# Fitting a minibinder to a bacterial transcriptional regulator

This site on a bacterial transcriptional regulator poses a mixed chemical problem. Its helices present aliphatic and aromatic side chains alongside charged ones, while an adjoining loop exposes backbone polar groups. A binder has to cover the greasy surface without stripping water from polar atoms for which it has no partner.

Target sequence: MSNAGQTKESGAAKSSKSTCLEPCPIERGMRILGGKWKASILWHLKDEPVRFNDLCRQLGGASKKMVDQRLKEMEEIGLVRRNVLSTRPIAVSYEITEFGRSALCVLEELKEWTEKYGV

Starting minibinder, 68 residues: DSNMTMEEVLKKALEIVKKLPNNATMKDAYLALLLVSMETDLPSDELVEVAREFVKEAKEIIEEKKKQ

The predicted pose of the binder on its target:
């Protein structure tokens, strides 16, 4: 039993039923990545899974409660997957999904863009 | 400001677009908006609404740059 998180891609469906007007790519990006912390979380998960406490430490200014709430939202969207590493003591990690990697491509493009224009 | 208003997000993103080179495109404008949105906790429905308004104004700025 080794499949996890590959079947559920909520959001980002073709827009024939939702009123996604042009430009749909930026609206999709706002829905997935907009707001505080989601982008930073994805960035920290890009290379390997990260334990919850380590992720909180790496993020710096975020409380554990805020990070936990963001991760729940991101898990629901399908950007990340939660792994239970042990139950005694409780230890969990998070890892980026294939859908999360597609969103990460936008973040990599943004990073290069900010460097190019000094913003 | 962890809770910028929709109007503040719009204004800040448009100010970035105004500073871009005269060959800036709408892709550059979209990236400016995404960057600004990362500083606020607005709900995603409100951010999408901002994006719609932003596109209208950013297009005008980019057209004006082409005259420069």
């Amino acid at each position: 039993m080794s499949n996890a998180g590959q079947t559920k891609e909520s959001g980002a469906a073709k827009s024939s039923k939702s009123t996604c007007l042009e430009p749909c790519p930026i609206e999709r990006g706002m829905r997935i990545l907009g707001g505080k912390w989601k982008a930073s979380i994805l960035w920290h998960l890009k290379d390997e899974p990260v334990r919850f406490n380590d992720l909180c430490r790496q993020l710096g200014g975020a409380s554990k409660k805020m990070v936990d709430q963001r991760l729940k939202e991101m898990e629901e969207i399908g950007l990340v997957r939660r792994n239970v590493l042990s139950t005694r003591p409780i230890a969990v990690s998070y890892e980026i999904t294939e859908f999360g990697r597609s969103a990460l491509c936008v973040l990599e493009e943004l990073k290069e863009w900010t460097e190019k224009y000094g913003v | 400001d962890s809770n910028m208003t929709m109007e503040e997000v719009l204004k800040k993103a448009l100010e970035i677009v105004k500073k871009l080179p005269n060959n800036a495109t709408m892709k550059d404008a979209y990236l400016a908006l995404l960057l600004v949105s990362m500083e606020t906790d607005l709900p995603s429905d409100e951010l999408v609404e901002v994006a719609r308004e932003f596109v209208k104004e950013a297009k005008e700025i980019i057209e004006e740059k082409k005259k420069q």

All structures here are models, and every verdict on binding is a prediction computed from the modelled interface, not a measurement.

Initially, the binder's second helix lies against target I26, M30, L110 and W113, and the preceding loop meets target W113 and Y117. The following loop reaches target K36 and R70, and the third helix forms salt bridges with target E27 and R31. Each mutant is made from the parent sequence, meaning the best design so far, and only a predicted improvement is carried forward. Edits always refer to binder residues.

## 1. R52K

The R52K mutant is predicted to bind on par with the parent sequence. In the third helix, arginine forms a salt bridge with target E27, whereas lysine only rests against that glutamate. This particular bridge seems dispensable, at least while the positive charge remains.

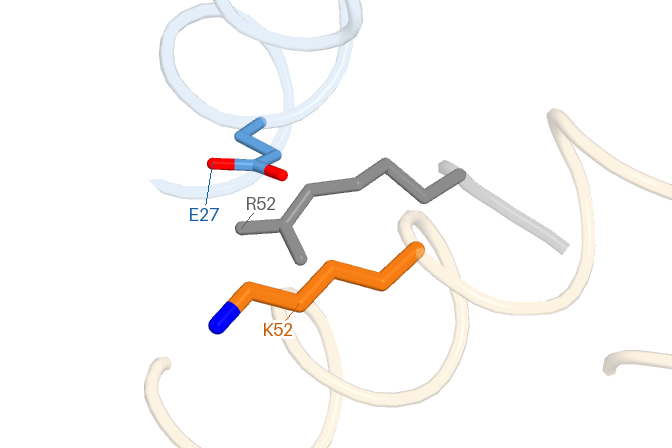
R52K beside target E27, with the old side chain in gray, the new one in orange and the target in blue. Each close-up shows one of several predicted models, with close polar atoms joined by dashes; the discussion ignores those that don't recur across predictions.

## 2. M38Q

With M38Q applied, predicted binding is maintained. Methionine in the second helix lies against target A39 and L110, and glutamine exchanges those contacts for a hydrogen bond to the backbone of target L33. The polar interaction may make up for the lost packing.

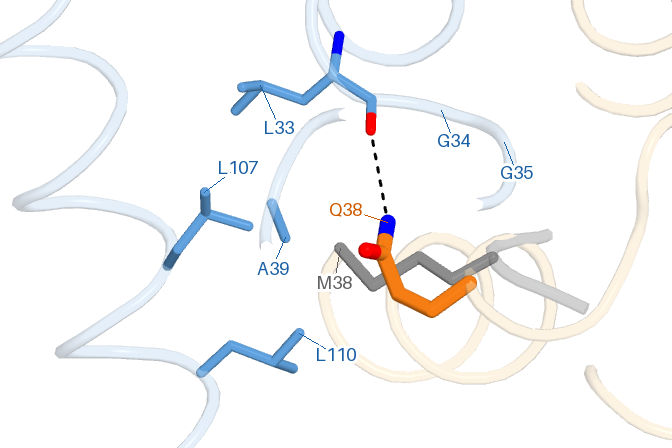
M38Q among target L33, G34, G35, A39, L107 and L110.

## 3. L20Y

Here L20Y lowers predicted binding. This loop leucine touches both W113 and Y117 of the target, but tyrosine keeps only W113, and binder L34 also loses target M30. A flat ring probably fits against the two aromatics less well than a branched aliphatic side chain does.

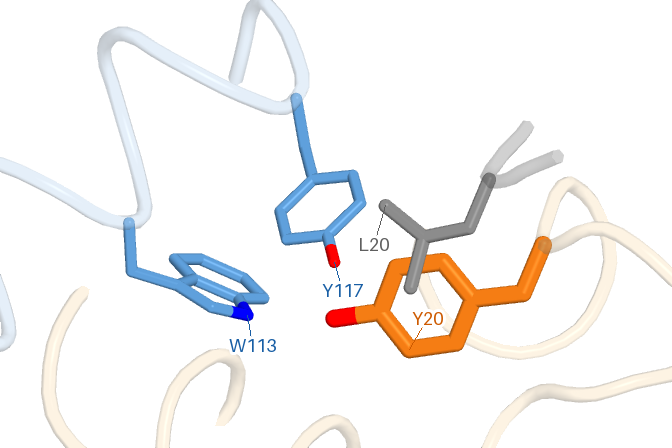
L20Y beside target W113 and Y117.

## 4. V48N

V48N gives a binder expected to hold about as tightly as the parent sequence. Asparagine sits against target E27, as valine does. Nearby in the third helix, binder D45 loses its salt bridge to target R31, while binder L47 and L34 lose target G34 and M30, respectively. The interface appears able to absorb these losses.

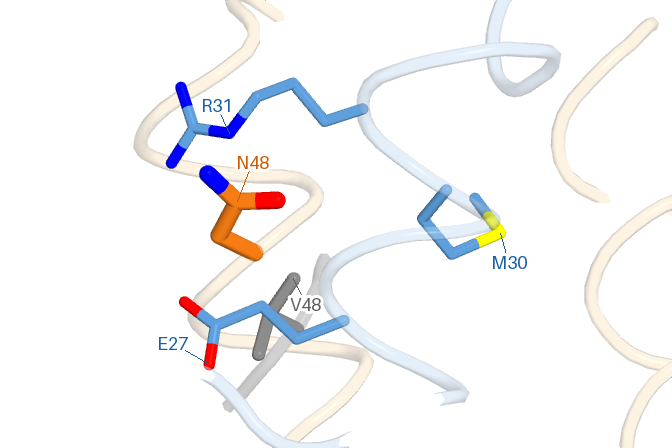
V48N with target E27, M30 and R31.

## 5. D28W

With D28W in place, modelled binding is greatly reduced. The aspartate in the second helix both touches target W113 and hydrogen bonds to it, whereas tryptophan offers contact alone. Binder I16 gains target W113, but binder L20 loses target Y117, and binder L34 loses target M30 and L110. The indole probably removes a useful bond and crowds the surrounding interface as well.

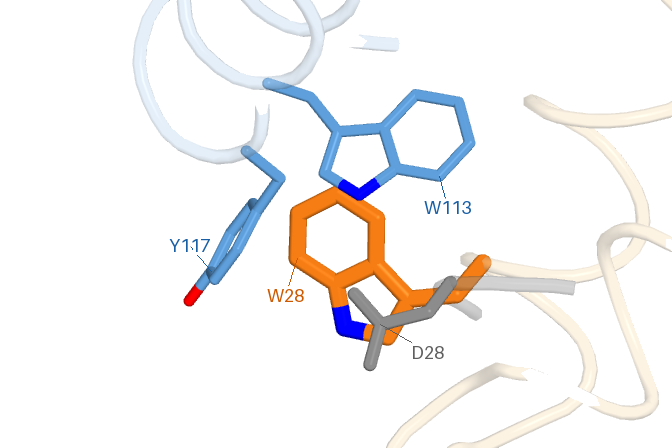
D28W beside target W113 and Y117.

## 6. D28L

Here D28L weakens predicted binding. Leucine also touches target W113 without bonding to it. Binder I16 and L35 gain contact with that ring, while binder P21 loses target Y117 and binder S37 loses its backbone hydrogen bond to target G35. Both substitutions at position 28 suggest that hydrophobic contact is a poor replacement for an acceptor facing the indole NH.

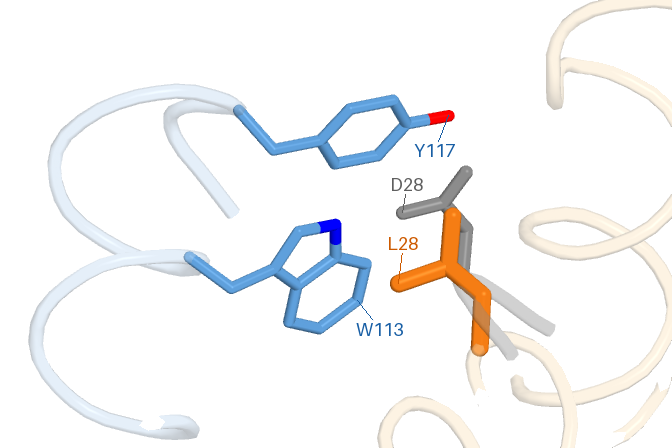
D28L beside target W113 and Y117.

## 7. M38Y

The M38Y mutant is predicted to bind more loosely than the parent sequence. Tyrosine keeps methionine's contacts with target A39 and L110, adds target G34, G35 and L107, and hydrogen bonds to the backbone of target L33. However, the backbone bond between binder S37 and target G35 disappears. Since glutamine reaches L33 without a penalty, the rigid ring may simply be too bulky beside this target loop.

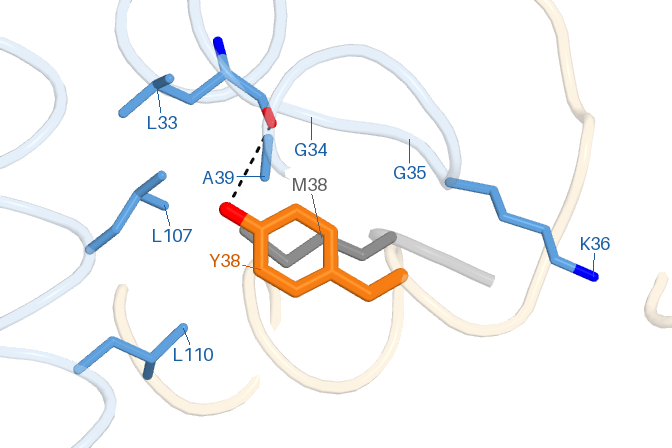
M38Y among target L33, G34, G35, K36, A39, L107 and L110.

## 8. L35K

With L35K applied, binding is expected to hold steady. Lysine preserves this second-helix leucine's contacts with target T114 and V119, presumably through its methylene groups. Binder M38 loses target A39, while binder L33 and D41 pick up target I26 and M66, respectively, and the backbone of binder T40 bonds to target R70. These shifts bring no net predicted advantage.

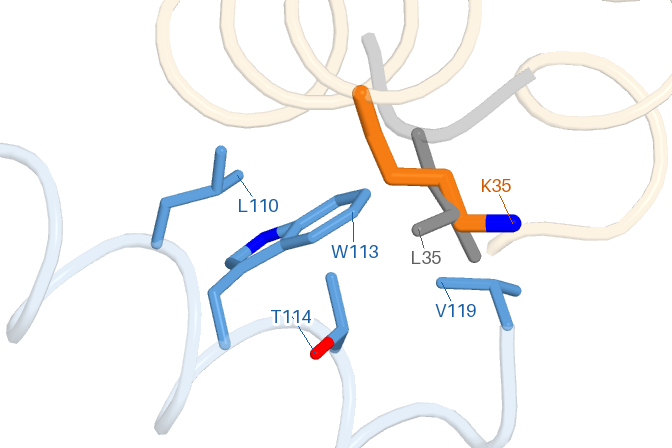
L35K with target L110, W113, T114 and V119.

## 9. L20G

Here L20G lowers computed binding. Leucine's contacts with target W113 and Y117 vanish, and glycine makes no lasting contact of its own. The backbone bond from binder S37 to target G35 also goes. Uncovering the aromatic pair is the likely cost, perhaps compounded by a more flexible loop.

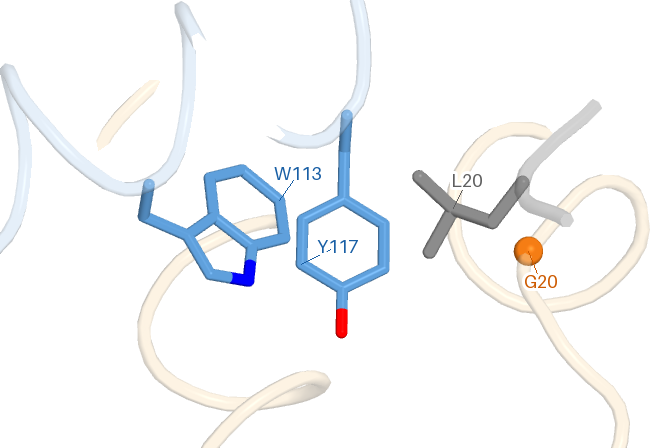
L20G beside target W113 and Y117.

## 10. Y30F

Y30F gives a binder predicted to be tighter than the parent sequence. Tyrosine in the second helix contacts target I26, while phenylalanine also reaches target G29 and M30. Removing the hydroxyl plausibly lets the ring settle onto this nonpolar patch without burying a polar group. The gain comes despite loss of the bond between the backbones of binder S37 and target G35. Y30F joins the parent sequence.

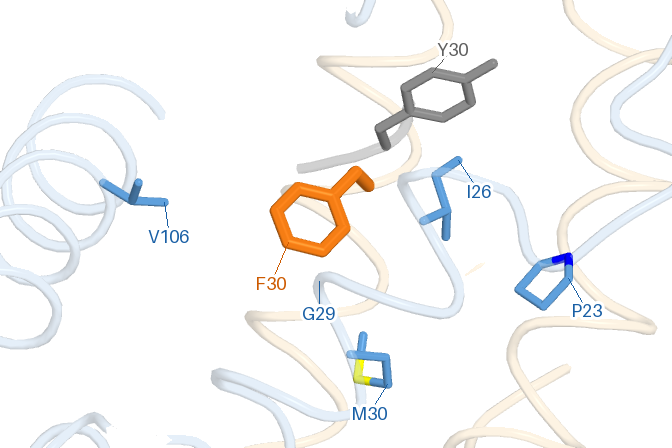
Y30F among target P23, I26, G29, M30 and V106.

## 11. L20F

With L20F applied, predicted binding is reduced. Like tyrosine at this position, phenylalanine retains target W113 but gives up leucine's contact with target Y117. Having no hydroxyl does not rescue the ring, which points to shape as the difficulty.

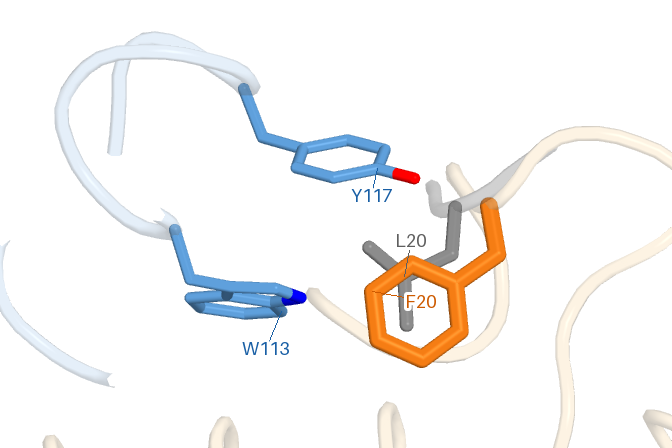
L20F beside target W113 and Y117.

## 12. A51R

Here A51R lowers modelled binding. Alanine in the third helix touches target E27, and arginine adds a salt bridge to it and contact with target I26. Elsewhere, binder L35 and M38 gain hydrophobic contacts, and binder S37 switches from its side chain to its backbone in bonding target G35. Binder F30 loses target M30, and binder A32 loses target W113. Accommodating the long side chain may disturb more than the bridge repays.

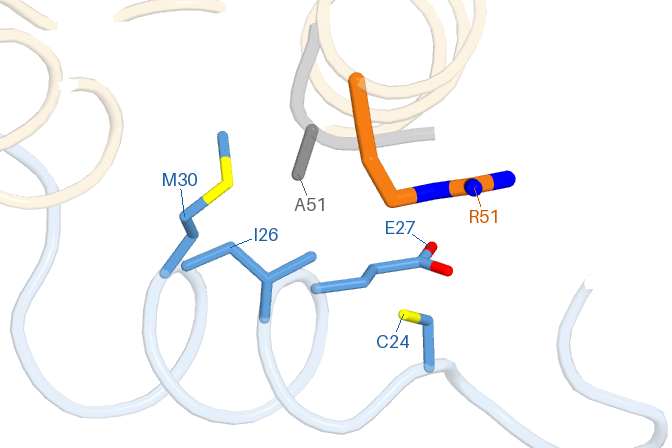
A51R with target C24, I26, E27 and M30.

## 13. M38D

The M38D mutant is computed to bind about as well as the parent sequence. Aspartate gives up methionine's packing against target A39 and L110 and only grazes target G35, K36, W37 and A39. New hydrogen bonds may compensate: the backbone of binder S37 pairs with that of target K36, and the backbones of binder T40 and L42 engage target R70.

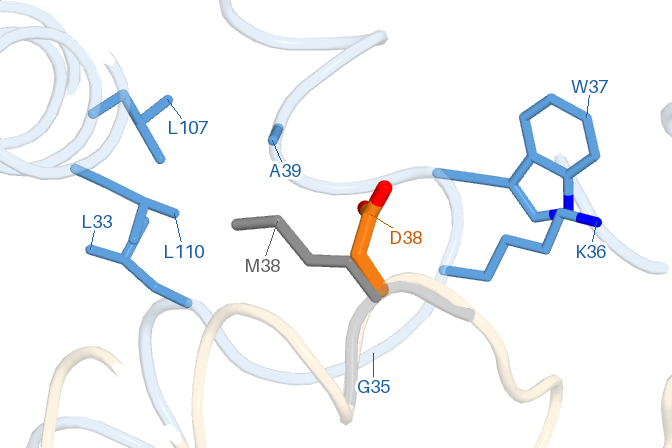
M38D among target L33, G35, K36, W37, A39, L107 and L110.

## 14. M26F

With M26F in place, predicted binding is essentially unchanged. Methionine and phenylalanine both merely brush target I26. This second-helix position seems too peripheral for a ring to find useful surface.

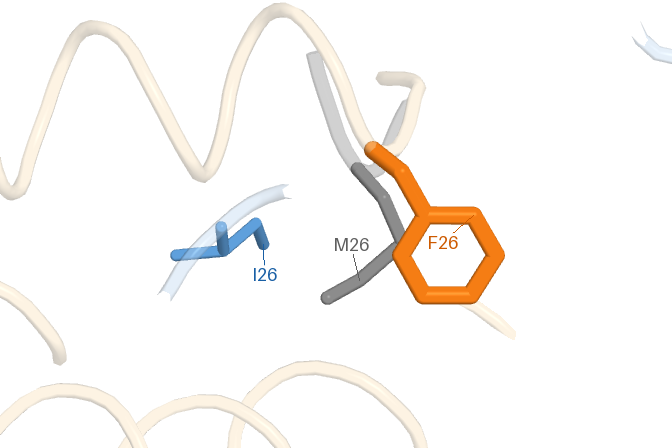
M26F near target I26.

## 15. L31F

Here L31F raises predicted binding. Leucine in the second helix lies against target L110 and W113, and phenylalanine keeps both while extending to target E109. Binder A32 loses its contact with target W113, but the broader ring probably covers this stretch of target helix more completely. L31F is carried forward alongside Y30F.

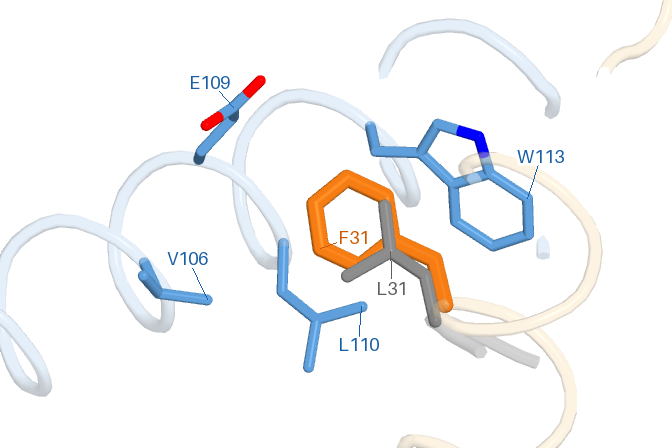
L31F among target V106, E109, L110 and W113.

## 16. S37L

S37L gives a binder expected to be looser than the parent sequence. The serine, in the second helix, hydrogen bonds to the backbone of target G35. Leucine can bond there only through its own backbone, although it adds contact with target M30. The salt bridge from binder D45 to target R31 also breaks. Because V48N sheds that bridge without a penalty, the missing hydroxyl or added bulk is the likelier cause.

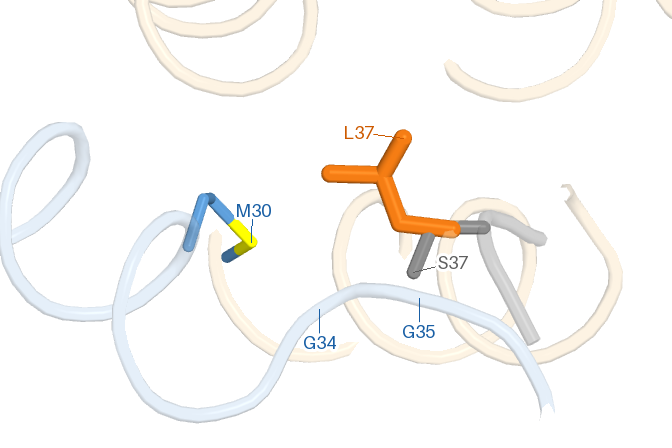
S37L with target M30, G34 and G35.

## 17. V48A

With V48A applied, computed binding is maintained. In the current parent sequence valine rests against target R31, and alanine does too, so the branching seems unnecessary. Binder D41 gains a hydrogen bond to target W37, while binder R52 comes near the like charge of target R31, changes that may offset each other.

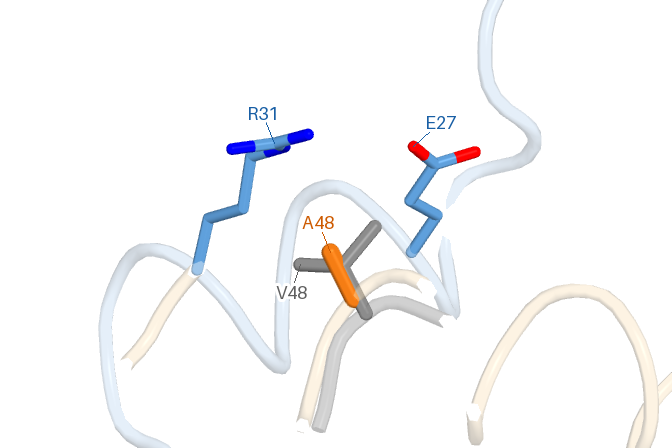
V48A beside target E27 and R31.

## 18. P43S

Here P43S keeps predicted binding steady. The loop proline has no persistent target contact, and serine only skims target Q69, R70 and E73. Binder backbone hydrogen bonds appear from S37 to target K36 and from T40 and L42 to target R70. The contacts do not explain why these bring no benefit.

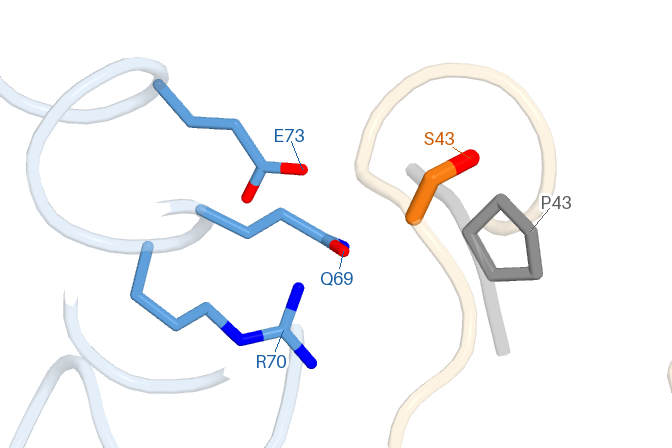
P43S near target Q69, R70 and E73.

## 19. V55G

The V55G mutant is predicted to match the parent sequence in binding. Valine in the third helix leans on target I26, which glycine scarcely reaches. Binder A51 and F54 now contact that isoleucine, plausibly standing in for the missing side chain.

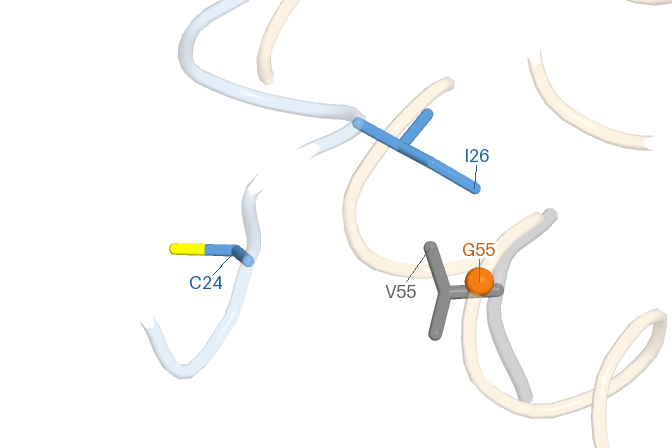
V55G near target C24 and I26.

## What this target wants from a binder

The best design carries Y30F and L31F. It is predicted to bind far better than the starting minibinder, and its interface is modelled with confidence.

Final sequence: DSNMTMEEVLKKALEIVKKLPNNATMKDAFFALLLVSMETDLPSDELVEVAREFVKEAKEIIEEKKKQ

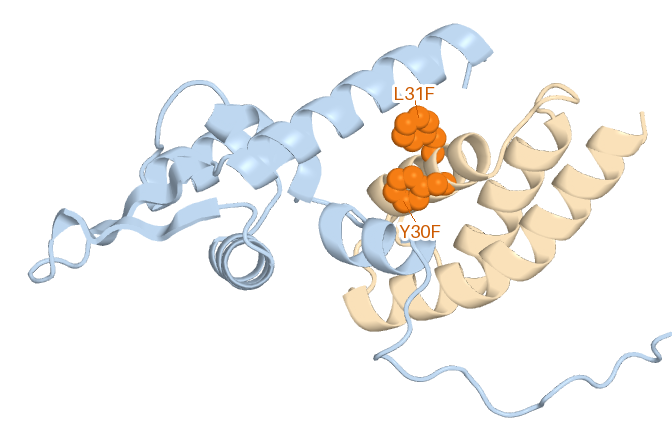
The whole final complex, with the target in pale blue, the binder in pale orange and the side chains changed by Y30F and L31F as orange spheres.

The predictions favor a hydrophobic second helix with phenylalanine at binder positions 30 and 31, the first covering target I26, G29 and M30 and the second covering target E109, L110 and W113. Binder L33 and L34 extend this face and binder K27 pairs with target E109, although no edit tests them.

Around that core, the modelled preferences are specific. Binder position 20 does best with leucine spanning target W113 and Y117, ahead of glycine or either aromatic tried. Binder D28 and S37 are best kept as small polar residues that hydrogen bond to target W113 and the G35 backbone, respectively. Binder position 51 prefers alanine to arginine, and position 38 accepts methionine, glutamine or aspartate but fares worse with tyrosine. Binder positions 26, 35, 43, 48, 52 and 55 tolerate the individual edits tried without gaining from them.

The predictions argue against replacing the small hydrogen-bonding residues with hydrophobic ones, and against adding bulk at positions 38 and 51 even when it creates new contacts. They favor modest changes that extend the fit where the binder already meets nonpolar surface.